# Fitting a nanobody to a DUF5082 domain-containing protein

Our target is a DUF5082 domain-containing protein, or possibly one domain of it: MDRKTLEYMTDRTKKATAIVKKIDELSKAAERIVEATAVDFEKGSGSLAWISQQPSNSGRDSAKLVANIKTFVVEAINQEIQQLEEELAAL

Our starting binder is this nanobody: QLQLVESGGGLVQAGGSLRLSCTASGSSLLAGWFRQGPGKEREFVAAIGSSGSSTYYVDSVKGRFTISRDNAKNTLYLQMNSLKSEDTAVYYCAALRLDDGFRDYWGKGTRVTVSS

The site is largely helical. Several binder side chains gather around the target's aromatic Trp50 and Phe72, while others reach hydrophobic target residues such as Ile69, Val73 and Ile77. Beside Trp50, the target's backbone is available for hydrogen bonding.

Every structure and binding effect we discuss is inferred by computation rather than measured. Residues are numbered sequentially along each chain, not by an antibody scheme. Each round modifies the best design so far, the reference, and is compared with it.

## 1. D104F

We begin with D104F, and predicted binding is weaker. The binder's Asp104 lies against target Trp50 and hydrogen-bonds to the backbone of Ala49. Phenylalanine cannot make that bond, which may be the reason, but its modelled complex is too uncertain to inspect. We keep the starting design.

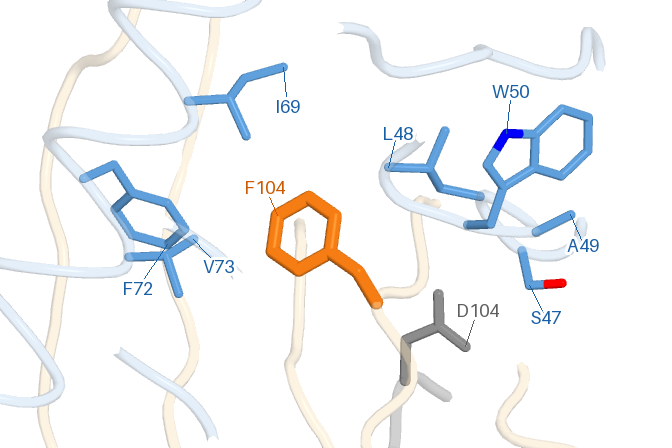
D104F near target Ala49 and Trp50, with the old side chain gray, the new one orange and target residues blue. Dashes in these pictures mark polar contacts in a single prediction; the description keeps to bonds found in a majority of the models.

## 2. L30V

With L30V, predicted affinity increases. Leucine here touches target Trp50, Phe72 and Val73; valine, one carbon shorter, keeps only the two aromatics. So a contact goes and the design improves, perhaps because the smaller side chain fits more comfortably beside the rings. Val30 enters the reference.

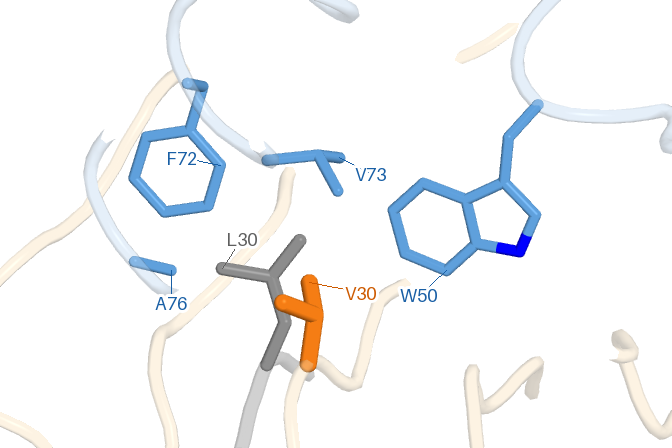
L30V among target Trp50, Phe72, Val73 and Ala76.

## 3. L96I

Now take L96I, which is predicted to bind worse. The binder's Leu96 spans target Trp50 and Val73. Isoleucine keeps Trp50 but exchanges Val73 for Leu48. These side chains are isomers, so the likely issue is shape: isoleucine branches closer to the backbone. Leucine stays.

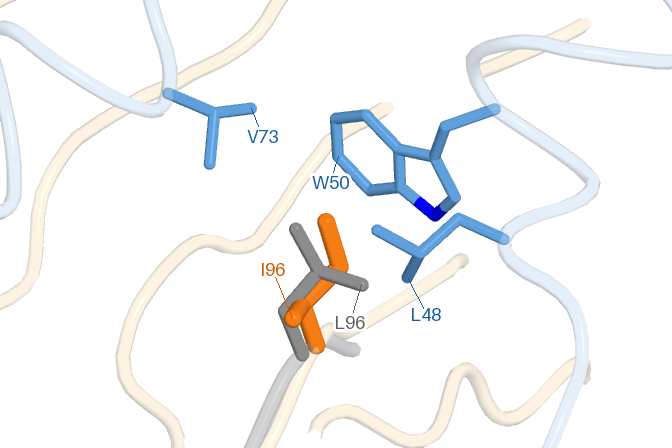
L96I with target Leu48, Trp50 and Val73.

## 4. L96T

At the same position, L96T reduces predicted binding. Threonine meets target Leu48 and hydrogen-bonds to Trp50, but gives up Val73. The binder's Asp104 gains hydrogen bonds to the target backbone, while its Trp106 loses target Ala49. The added polar bonds apparently do not repay the loss of leucine's hydrophobic fit, and the reference stands.

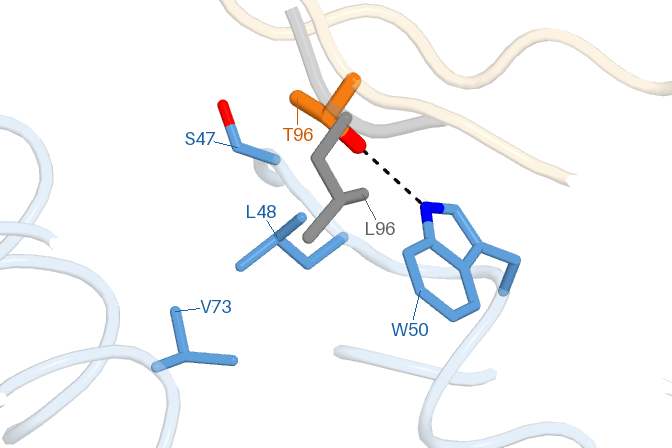
L96T beside target Ser47, Leu48, Trp50 and Val73.

## 5. G49L and A94D

Together, G49L and A94D are inferior by the score. Binder Gly49 only grazes target Phe72, whereas leucine rests on Phe72 and Ala76. Binder position 94 still meets target Trp50, now with a carboxylate that may be costly to bury. The hydrogen bond to target Ala49 also disappears. We cannot assign the blame, and neither replacement is kept.

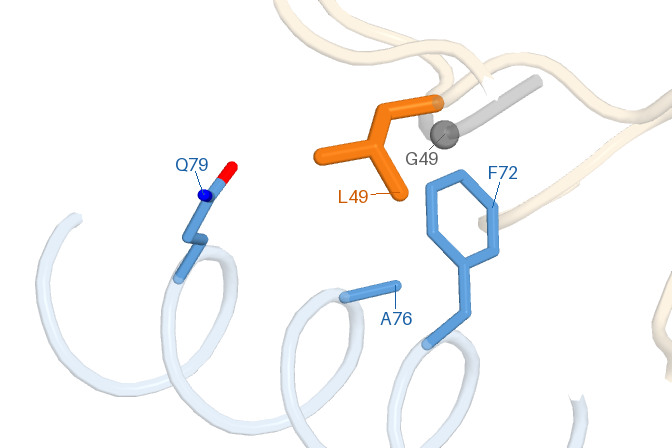
G49L facing target Phe72, Ala76 and Gln79.

## 6. G49Y and L96F

Combine G49Y with L96F, and predicted binding is far weaker. Aromatic rings replace a glycine near target Phe72 and the leucine spanning target Trp50 and Val73. Crowding is plausible, but the binder cannot be placed reliably enough to tell. We discard both.

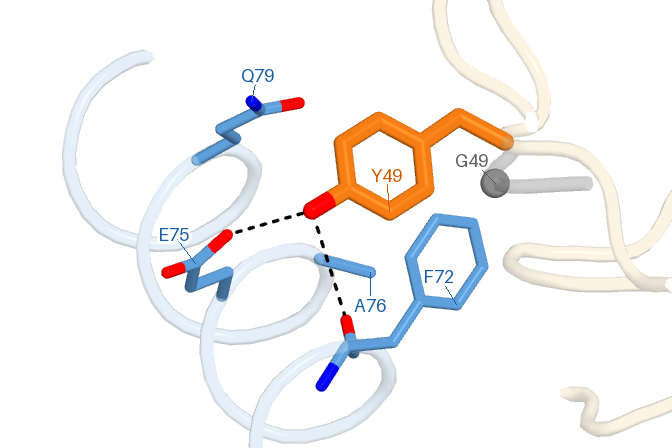
G49Y near target Phe72, Glu75, Ala76 and Gln79.

## 7. L96D

Predicted affinity decreases sharply with L96D. There is no trustworthy arrangement to examine, but think about leucine's neighbours, target Trp50 and Val73. Aspartate would have to shed water to sit there, with no opposite charge on either to compensate. That is a likely explanation, and we retain Leu96.

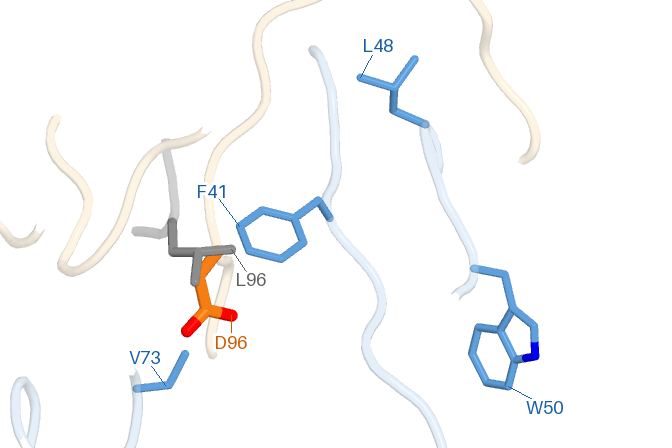
L96D with target Phe41, Leu48, Trp50 and Val73.

## 8. G49N

Next is G49N, and predicted binding is improved. Where glycine hardly reached target Phe72, asparagine forms a hydrogen bond with target Gln79. Both side chains end in amides, which can donate and accept such bonds, so this pairing probably accounts for the gain. We carry Asn49 forward.

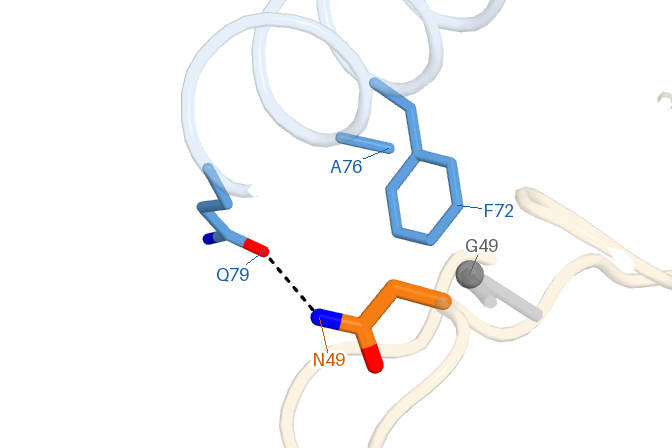
G49N alongside target Phe72, Ala76 and Gln79.

## 9. G32Y and L96V

The variant with G32Y and L96V is predicted to bind much worse. Binder Tyr32 presses against target Trp50, which glycine scarcely reached. But Val96 only brushes target Ser47 and Leu48, giving up leucine's hold on Leu48, Trp50 and Val73. The binder's Val30 and Ala47 lose Trp50 too, although its Trp106 gains it. The pair seems to disturb the fit around that ring, and we drop it.

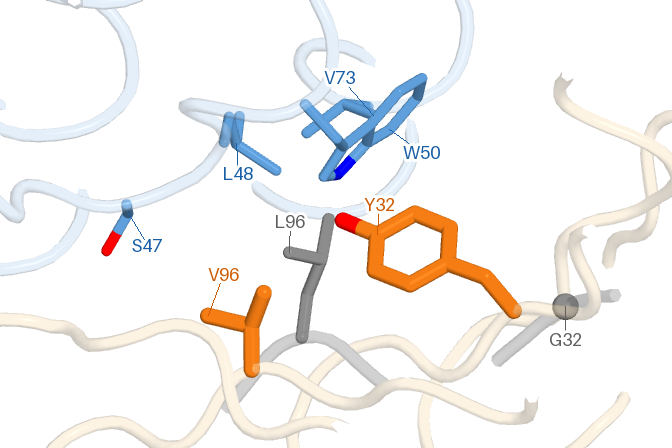
G32Y and L96V around target Leu48, Trp50 and Val73.

## 10. A95M

A95M leaves predicted binding essentially unchanged. Alanine and methionine both make only marginal contact with target Trp50, suggesting that the extra length points away from the interface. The reference keeps alanine.

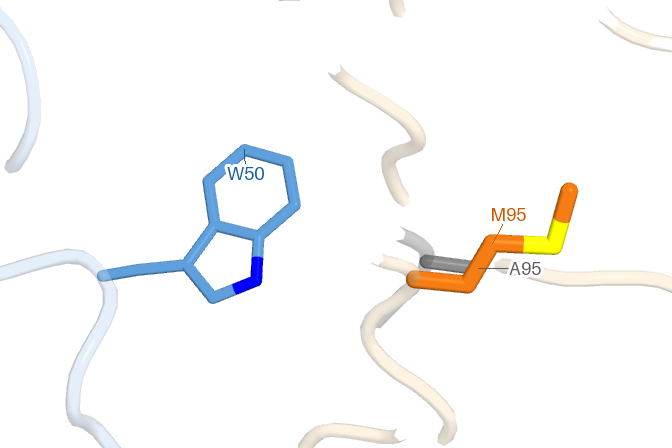
A95M near target Trp50.

## 11. F102L and D104S

With F102L and D104S, predicted binding is stronger. Binder Leu102 retains target Ala29 and Ile77, releases Ile33 and Val73, and picks up Ser47. Binder Ser104 gives up aspartate's contacts with target Leu48 and Trp50, and hydrogen-bonds to the backbone of Gly46 instead of Ala49. Smaller side chains, or one less charge, may help this loop settle. We cannot credit either replacement alone, and both join the reference.

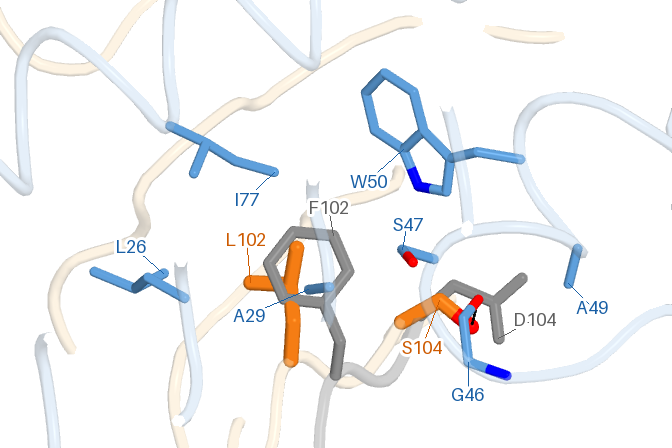
F102L and D104S with target Ala29, Gly46, Ser47, Ala49, Trp50 and Ile77.

## 12. S54R and A94L

S54R with A94L is far inferior by the score. Binder Arg54 keeps serine's contact with target Phe72 and adds a salt bridge to Glu75. Yet the whole binder shifts: Leu94 finds no stable partner, where alanine met target Trp50, and binder Val30 and Ala47 also lose that ring. The salt bridge seemingly cannot offset a disrupted core. Neither replacement survives.

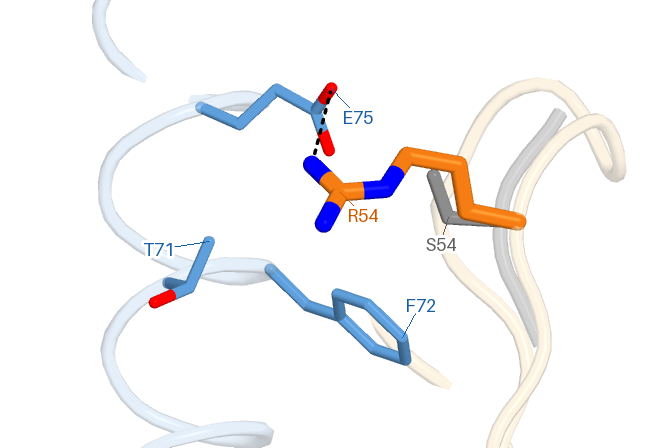
S54R near target Thr71, Phe72 and Glu75, with the old binder superimposed on the new pose.

## 13. V30L

V30L restores the starting leucine, and predicted affinity decreases. Leucine adds target Val73 and Ala76 to valine's Trp50 and Phe72. Notice that this agrees with round 2, now in a different background: touching more of the target need not mean fitting it better. Valine remains.

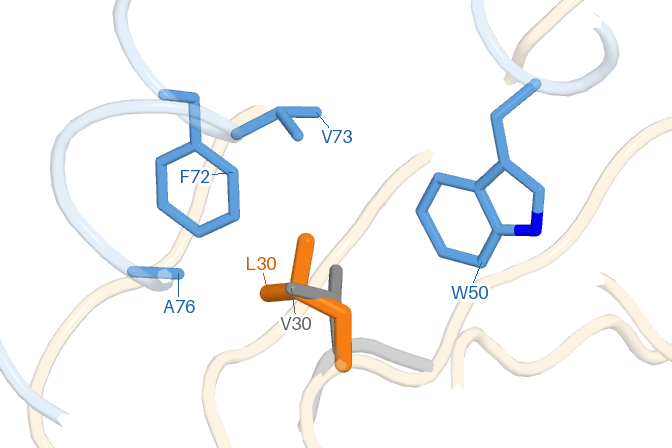
V30L against target Trp50, Phe72, Val73 and Ala76.

## 14. D100P

For D100P, predicted binding is about the same. Binder Asp100 sits near target Glu25, negative beside negative, while proline is neutral and hardly touches it. You might expect relief from repulsion, and the contacts do not explain why no benefit appears. We keep Asp100.

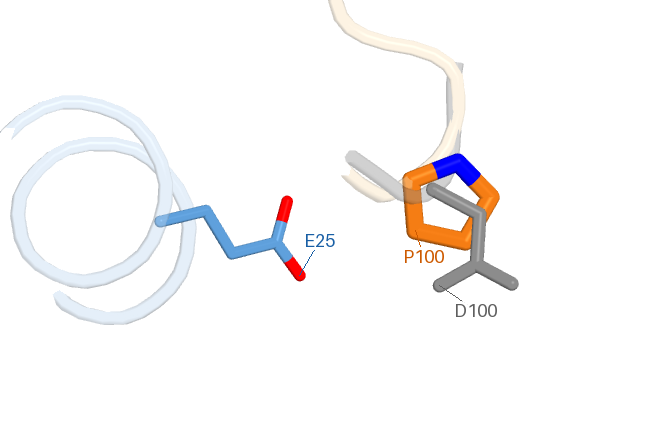
D100P next to target Glu25.

## 15. S54N and S104T

Pairing S54N with S104T reduces predicted binding. Binder Asn54 touches target Phe72, as serine did. Binder Thr104 preserves the bond to target Gly46 and adds contacts with Ala49 and Trp50, but binder Leu96 loses target Val73. The extra methyl may nudge its neighbours, though Asn54 could also be responsible. Both serines stay.

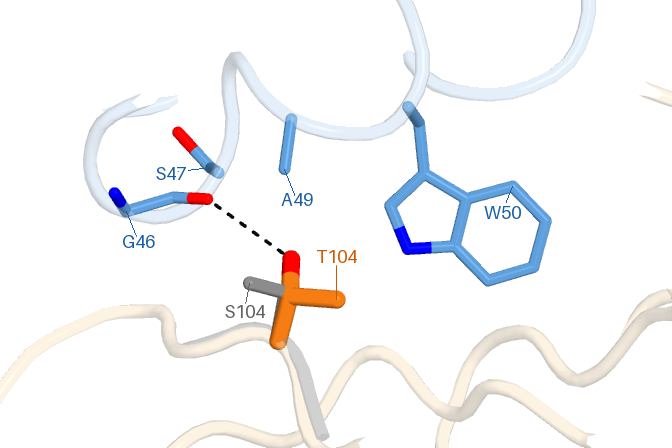
S104T beside target Gly46, Ser47, Ala49 and Trp50.

## 16. A31M

A31M comes out roughly level by the score. Neither side chain does more than skim target Trp50, so the added hydrophobic bulk seems to find no partner. The reference does not change.

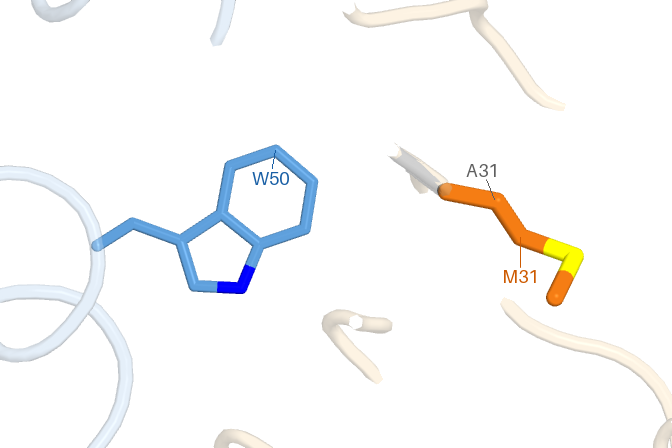
A31M in the vicinity of target Trp50.

## 17. Y56L

Predicted affinity holds about steady with Y56L. Leucine keeps tyrosine's contacts with target Asn68, Ile69 and Phe72, but loses Leu65 and the hydrogen bond to Asn68. Binder Val58 loses Leu65 as well. This suggests that hydrophobic coverage matters more here than the hydroxyl. With no gain, Tyr56 stays.

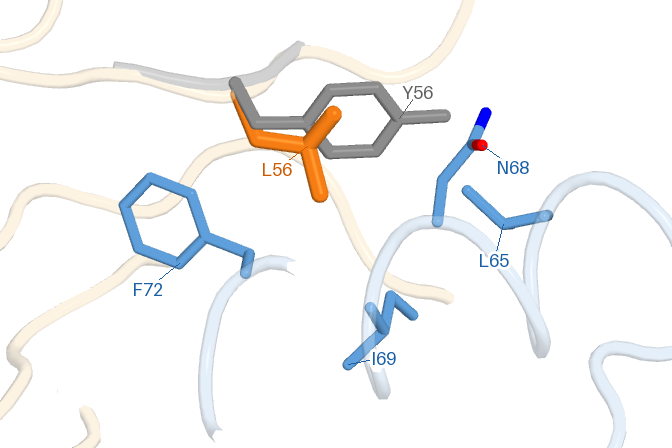
Y56L over target Leu65, Asn68, Ile69 and Phe72.

## 18. A94V and S104F

With A94V and S104F, the nanobody is predicted to bind far worse. Both new side chains touch target Trp50, and Phe104 also meets target Ala49, but serine's bond to Gly46 is gone. Among other losses, binder Leu96 parts from Trp50 and binder Leu29 from target Ile77. Crowding and the missing bond may both contribute. We keep neither replacement.

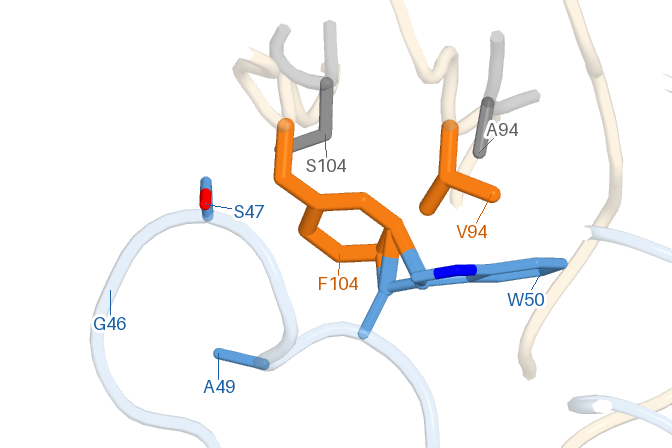
A94V and S104F around target Gly46, Ser47, Ala49 and Trp50.

## What the predictions favor

The best design in this series carries L30V, G49N, F102L and D104S: QLQLVESGGGLVQAGGSLRLSCTASGSSLVAGWFRQGPGKEREFVAAINSSGSSTYYVDSVKGRFTISRDNAKNTLYLQMNSLKSEDTAVYYCAALRLDDGLRSYWGKGTRVTVSS

It is predicted to bind far better than the start, with moderate confidence in the modelled interface.

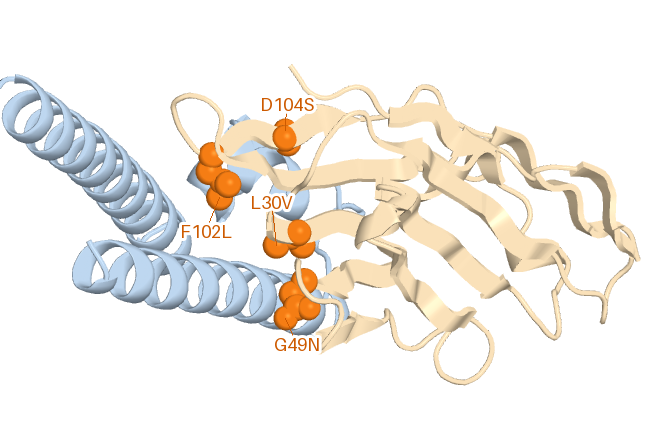
The whole final complex, with the target pale blue, the binder pale orange and side chains that differ from the start as orange spheres.

So what does this target want? The predictions favor a close hydrophobic fit around its Trp50 and Phe72. The binder's Phe34, Ala94, Leu96 and Trp106 surround the first ring, Ser54 and Tyr56 cover the second, and Val30 and Ala47 touch both. Binder position 96 prefers leucine to every alternative tried, 30 prefers valine to leucine, and 56 accepts tyrosine or leucine.

Around that core, the predictions favor small polar side chains with a partner: binder Asn49 for target Gln79, and binder Ser104 for the backbone of target Gly46. The serine was favored together with binder Leu102, which joins Leu29 in covering target Ile77.

They offer no reward for methionine at binder position 31 or 95, or for proline at 100. They argue against polar or beta-branched residues at 96, phenylalanine at 104 and, on the evidence of paired replacements only, enlarging Ala94. Above all, they suggest avoiding new contacts that come at the expense of the fit around target Trp50.